# An antibody Fv against a Xenorhabdus DUF4431 protein

A loop histidine, flanked by alanine and another histidine, distinguished the site addressed on the DUF4431 domain-containing protein from Xenorhabdus. Binding was never measured; all structures and outcomes here were computed.

Target sequence: MLKKIAVALFLVSATANATDLPYFKTVGVSGILSTVDGDDDGLPYSLKEMPVIKLDSPVNVIAPSSDDEDTETFTEIGVSTIQLAMDKDWMMEKFRQMKGQRARVMCGFYHSHTAHHVTPVVCDVANITTIN

Starting Fv: VH: EVQLVESGGGLVQPGGSLRLSCAASGYTNTYYDYHWVRQAPGKGLEWIGGIDPVRGKTIFSPKFKGRFTISADTSKNTAYLQMNSLRAEDTAVYYCARSFFRFTLDYWGQGTLVTVSS VL: DIQMTQSPSSLSASVGDRVTITCRASSSVSLSYLHWYQQKPGKAPKLLIYSTDNLQSGVPSRFSGSRSGTDFTLTISSLQPEDFATYYCQQDSLRTLLVTFGQGTKVEIK

A model of the two together, with the target as the first chain:
Amino acid sequence: MLKKIAVALFLVSATANATDLPYFKTVGVSGILSTVDGDDDGLPYSLKEMPVIKLDSPVNVIAPSSDDEDTETFTEIGVSTIQLAMDKDWMMEKFRQMKGQRARVMCGFYHSHTAHHVTPVVCDVANITTIN
Amino acid sequence: EVQLVESGGGLVQPGGSLRLSCAASGYTNTYYDYHWVRQAPGKGLEWIGGIDPVRGKTIFSPKFKGRFTISADTSKNTAYLQMNSLRAEDTAVYYCARSFFRFTLDYWGQGTLVTVSS
Amino acid sequence: DIQMTQSPSSLSASVGDRVTITCRASSSVSLSYLHWYQQKPGKAPKLLIYSTDNLQSGVPSRFSGSRSGTDFTLTISSLQPEDFATYYCQQDSLRTLLVTFGQGTKVEIK
């Protein structure tokens, strides 16, 4: 319990100068393509090897003003790991080829809203390109 | 083999209630959400709502909020649609479907008919 | 608040014809995806194309999807006897988390 509280405070502190990015608009982020294992303890399914980008620098993702009751979109501060949602075969293949390498990913950000999402902010991938 | 089997349809009087079931099998069901979609005779498809069975989170079409509820029992691999205060216009075939990513409904059950008539 | 309008509502065609069905979104569909389903009488719908242009496994290559702005198109390059059915588009939105179906297009034998 105490260790988890300390991690939360550290993440807040790390975002003091982070760039503000919007949800639902195409933005570019850079980092290392990787995988993470989500916490599936007590879940009836596996969250292993979920594709992510580990950002070069943390960002803040700012929720729009909304009075719509169906939105589960929240401002997230100090985001450094973002799950990649890829719905095209070429995207998955490119991720596989570039895993462990630095990349630029063009994202539409949305907030996690199902048990399949392992990071608070998820990237709807539009493009993945190499960075030298 | 992926299967979704709806049950619980039948004849019900206006103002009555009915609970539909969708039994899922043939896949690792922990990765998939359930959806309910209905189709009135001779009409198009109408999405009712969906549920993440692990979190218990539901999302409804605004049209159906209030009278219908969706639930799931992961131990039975089953989703439910509870329909209350039924009206003649609720007469339809009710389909269960699944999704993994986005709301792509890649497998559908055969449907169960609900008839609301005096 | 996105409405999906399919056109035409119905069409008559012969085996071998090229068939085009359009689904128009009422507004911008950023972070929204469009899928196509086929439904034969007395049967459940079947997914044909997901995310605009990805062919579902087991679907013949004569089916294809495309997009121009808010217009989405399903094309059957050479109509076969088994393709006489009703076709639906379906949109989802990562912003609203809502699902919407078009009104359907019935493809009938001429």

Numbering is sequential along each chain, and residues with no chain label belong to the target. Initially, the heavy chain met that histidine, H116, along with nearby loops and the acidic D70, E72 and D124. The light chain spanned F24, Y110, D87 and K88. Each mutant was built from and compared with the incumbent, the best design up to that point.

## The L43–Y45 loop and its surroundings

Applied to the starting Fv, heavy-chain V54->L with light-chain Y50->W/N54->Q was predicted to be detrimental to binding. Heavy-chain V54 had rested against L43 and A115, while the light-chain residues grazed the D87 region. Every replacement was larger, so crowding was possible, but the mutant could not be placed reliably. The starting design was kept.

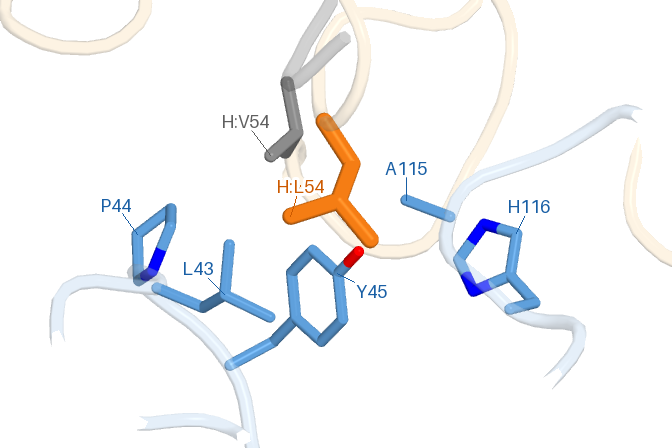
Heavy-chain V54->L overlaid on the earlier pose near L43 and A115, with the old side chain gray, the new one orange and target residues blue. These views use one predicted model apiece and draw its polar contacts as dashes; a bond that most other predictions lack is treated as absent in the text.

When heavy-chain Y32->W/L105->F was made, modelled recognition of the target improved, and this mutant became the incumbent. The tyrosine had only brushed H116, whereas the broader indole lay against P44, a favorable kind of aromatic–proline pairing. Heavy-chain position 105 made no lasting contact in either form. Heavy-chain Y31 gained T114 but lost its backbone hydrogen bond to H116, and light-chain S30 bonded to the F24 backbone.

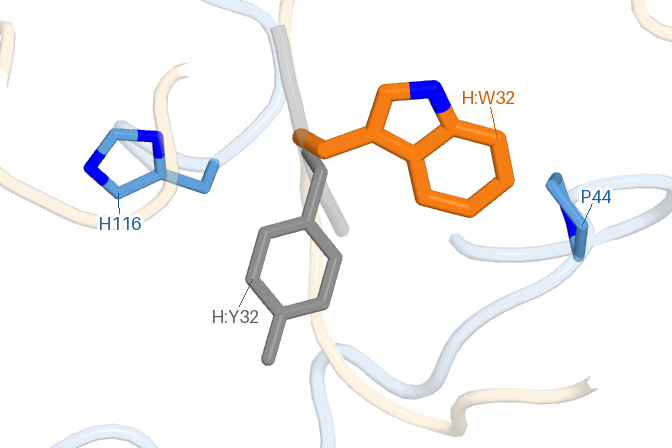
Heavy-chain Y32->W with target P44 and H116.

## The F24 and Y110 surface and neighboring charges

Heavy-chain K57->S with light-chain R95->T made predicted binding far weaker. The lysine had formed a salt bridge with E72, and the arginine had leaned on F24. Short, neutral side chains probably could serve neither role, although no dependable pose emerged to show this.

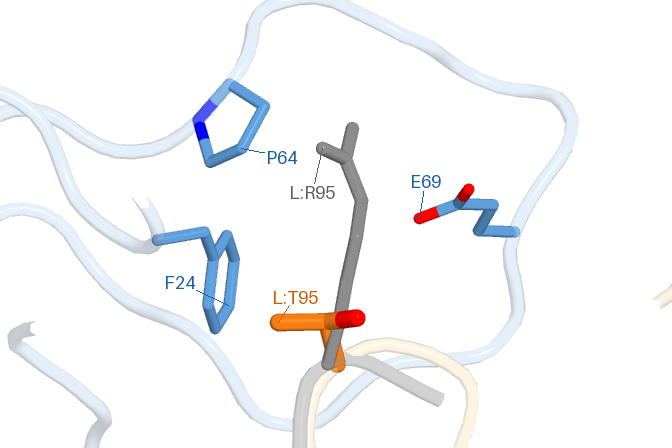
Light-chain R95->T overlaid on the earlier pose near target F24, P64 and E69.

Heavy-chain R55->K with light-chain L31->F made the Fv bind better in the model, and both were carried forward. The lysine preserved the arginine's contacts with T114 and A115. The phenylalanine kept F24 and G108, gave up Y110 and D124, and reached K25; an aromatic ring may have suited the F24 ring and the aliphatic stem of K25. The hydrogen bond from light-chain S30 disappeared.

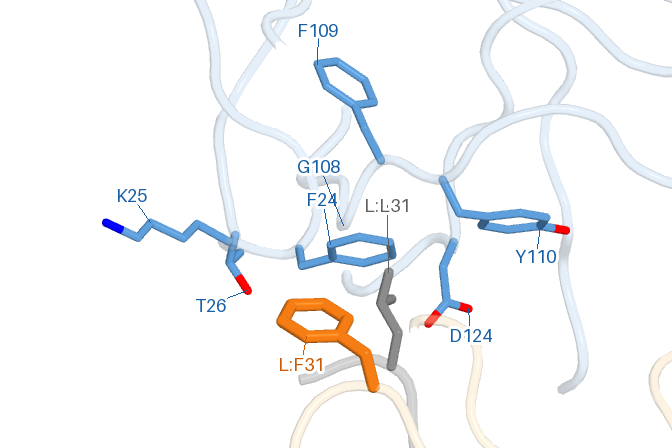
Light-chain L31->F with target F24, K25, G108, Y110 and D124.

Against the target, heavy-chain F101->I with light-chain L94->P/R95->L made for a far worse predicted binder. Heavy-chain F101 had covered A85 and D87, light-chain L94 had met Y110 and D124, and light-chain R95 had met F24. The mutant's placement was uncertain. Proline may have distorted CDR-L3, but the lost ring or charge could equally have mattered.

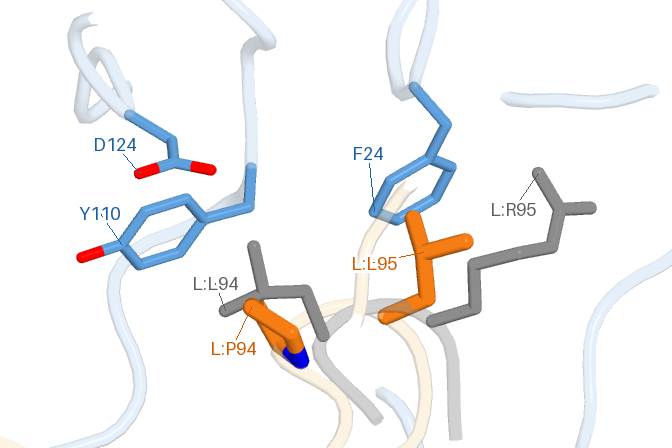
Light-chain L94->P/R95->L overlaid on the earlier pose near target F24, Y110 and D124.

## The T114 loop and the F24 edge

Applied to the incumbent, heavy-chain D52->E with light-chain D53->S/L94->A was predicted to be highly detrimental. The glutamate stayed beside T114 and A115 but lost the aspartate's hydrogen bond to the A115 backbone, perhaps because it was a methylene too long. The serine forfeited a salt bridge with K88, and the alanine retained Y110 but not D124. Each substitution thus removed an interaction.

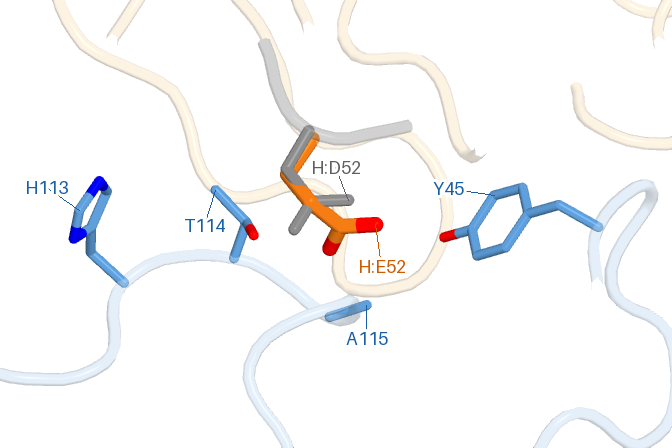
Heavy-chain D52->E with target H113, T114 and A115.

When heavy-chain F100->Y and light-chain R95->K were made, computed recognition deteriorated. The tyrosine merely skimmed H116, and the new lysine kept both the positive charge and the F24 contact. The visible losses lay elsewhere: heavy-chain K55 no longer bonded to the T114 backbone or touched A115.

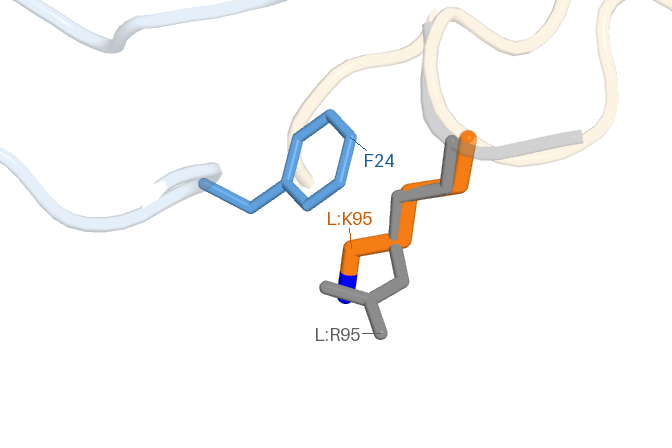
Light-chain R95->K with target F24.

Heavy-chain T30->P with light-chain R95->Q made expected binding weaker. The proline still grazed Y45 and the glutamine still met F24. However, heavy-chain N29 lost its backbone hydrogen bond with S46, and heavy-chain K55 its bond to T114. Proline may have constrained the adjacent CDR-H1 backbone unfavorably.

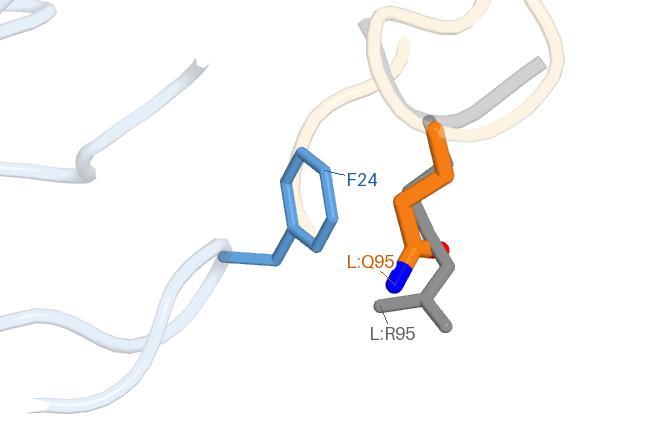
Light-chain R95->Q with target F24.

## The Y45 and H116 region and the D87–K88 pair

Heavy-chain Y31->F with light-chain N54->L made the Fv bind worse in the prediction. Without its hydroxyl, the heavy-chain ring kept Y45 but left T114 and H116. The leucine lay against D87 and K88, but could not reproduce the asparagine's hydrogen bond to the D87 backbone. The link between heavy-chain N29 and S46 was also lost.

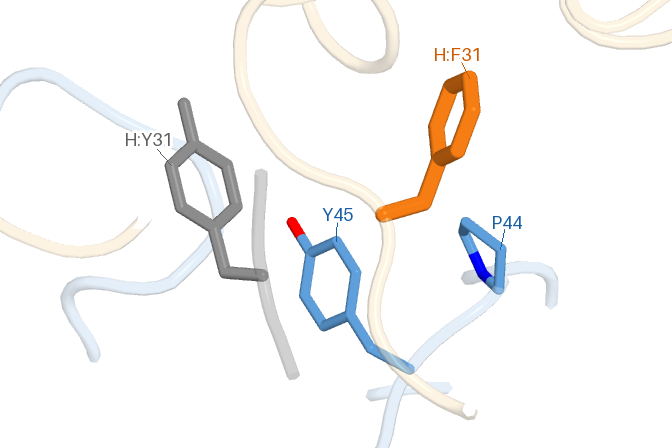
Heavy-chain Y31->F near target P44 and Y45, with the earlier binder overlaid on the new pose.

Against the target, heavy-chain Y31->W/F100->V with light-chain R95->N made for a worse modelled binder. The tryptophan held Y45 and H116 but not T114, the valine made no persistent contact, and the asparagine remained on F24. Heavy-chain W32 and V54 both lost Y45, and heavy-chain N29 lost S46, suggesting that the bulky indole displaced its neighbors.

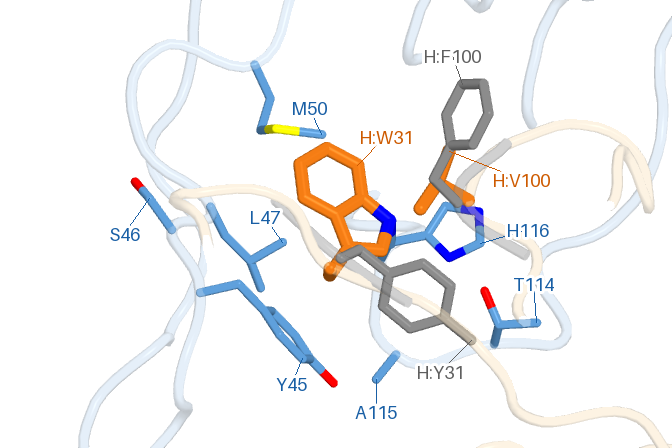
Heavy-chain Y31->W/F100->V with target Y45, S46, T114 and H116.

Applied to the incumbent, heavy-chain Y31->A with light-chain S51->D was predicted to be beneficial, and the pair was retained. The alanine nestled among Y45, A115 and H116, its backbone hydrogen-bonding to H116. Heavy-chain Y27 reached Y45, and heavy-chain T28 paired its backbone with those of P44 and S46, replacing the heavy-chain N29 link. Removing bulk apparently let CDR-H1 settle along the target loop, although heavy-chain D52 lost its bond to A115. The new light-chain aspartate formed a salt bridge with K88 while sitting near the like-charged D87. Either substitution could have driven the gain.

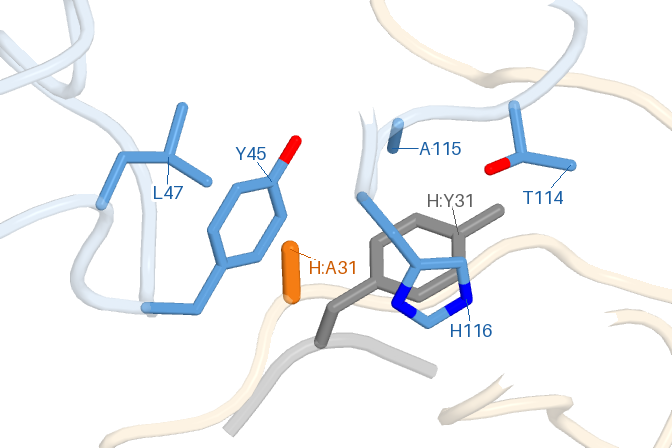
Heavy-chain Y31->A with target Y45, A115 and H116.

When heavy-chain T28->S/T30->Y/F100->N was made, predicted recognition improved, giving a new incumbent. The serine preserved the backbone pairing with P44 and S46, and the tyrosine lightly touched Y45, S46 and H116. The asparagine lacked the backbone hydrogen bond that the phenylalanine had made to H116. These local changes explained little, so the benefit may have been indirect: heavy-chain D52 regained its bond to A115, and heavy-chain K65 its salt bridge with D70.

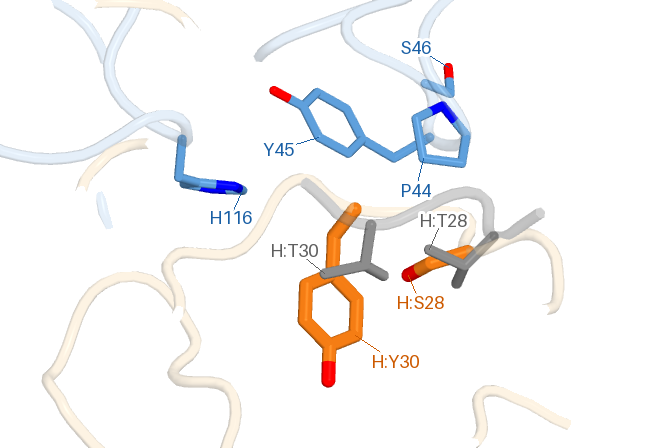
Heavy-chain T28->S/T30->Y with target P44, Y45, S46 and H116.

Heavy-chain A31->L with light-chain L97->I made computed binding far weaker. The alanine had fitted against Y45, A115 and H116, and light-chain L97 against E72 and H113. No trustworthy pose was obtained. Added bulk may have disrupted the resettled CDR-H1, though β-branching in CDR-L3 could also have contributed.

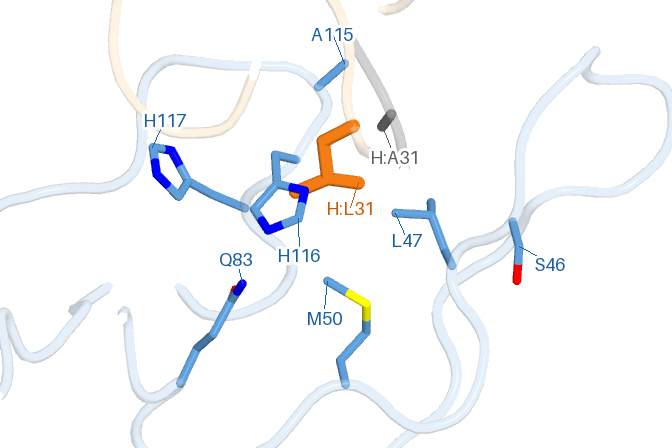
Heavy-chain A31->L overlaid on the earlier pose near target S46, L47, A115 and H116.

## The acidic patch at D87 and D124

Heavy-chain G26->S/D52->E/R102->Y made the Fv bind far worse in the model. The arginine had formed salt bridges with D87 and D124; the tyrosine touched both and hydrogen-bonded to D124, but offered no countercharge. The glutamate again failed to bond to the A115 backbone. The serine lost the glycine's slight contact with P44, the backbone pairing of heavy-chain S28 vanished, and heavy-chain A31 left Y45. The incumbent was kept.

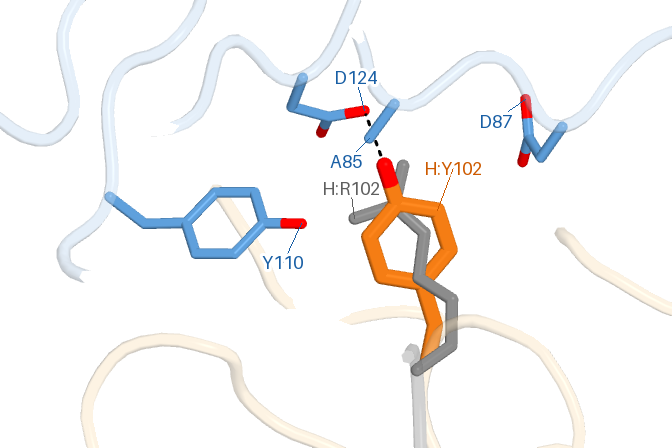
Heavy-chain R102->Y with target A85, D87, Y110 and D124.

## The whole interface

The best design carried heavy-chain T28->S/T30->Y/Y31->A/Y32->W/R55->K/F100->N/L105->F and light-chain L31->F/S51->D. It was predicted to bind far better than the starting Fv, with a confidently modelled interface.

Final Fv: VH: EVQLVESGGGLVQPGGSLRLSCAASGYSNYAWDYHWVRQAPGKGLEWIGGIDPVKGKTIFSPKFKGRFTISADTSKNTAYLQMNSLRAEDTAVYYCARSNFRFTFDYWGQGTLVTVSS VL: DIQMTQSPSSLSASVGDRVTITCRASSSVSFSYLHWYQQKPGKAPKLLIYDTDNLQSGVPSRFSGSRSGTDFTLTISSLQPEDFATYYCQQDSLRTLLVTFGQGTKVEIK

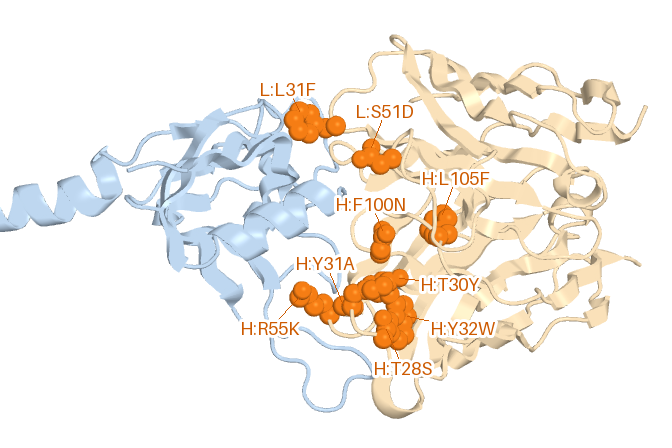
The final complex, with the target pale blue, the binder pale orange and side chains differing from the start as orange spheres.

Because substitutions always came in groups, preferences at single positions remained inferences. Near Y45 and H116, the predictions favored a small residue at heavy-chain 31, aromatics at heavy-chain 27 and 32, and backbone pairing between heavy-chain 28 and the P44–S46 loop. The A115 backbone was best served by the short aspartate at heavy-chain 52.

They also favored complementary charges: heavy-chain R102 against D87 and D124, heavy-chain K57 and K65 against E72 and D70, and light-chain D51 and D53 against K88. Nonpolar contact came from heavy-chain V54 and F101 and light-chain F31, L94 and L97, with light-chain R95 lying on F24.

The predictions disfavored mutants that removed salt bridges, lengthened heavy-chain D52, introduced proline into CDR-H1 or CDR-L3, or placed phenylalanine, tryptophan or leucine at heavy-chain 31. Every mutant that replaced light-chain R95 was also predicted to bind worse, even when contact with F24 survived.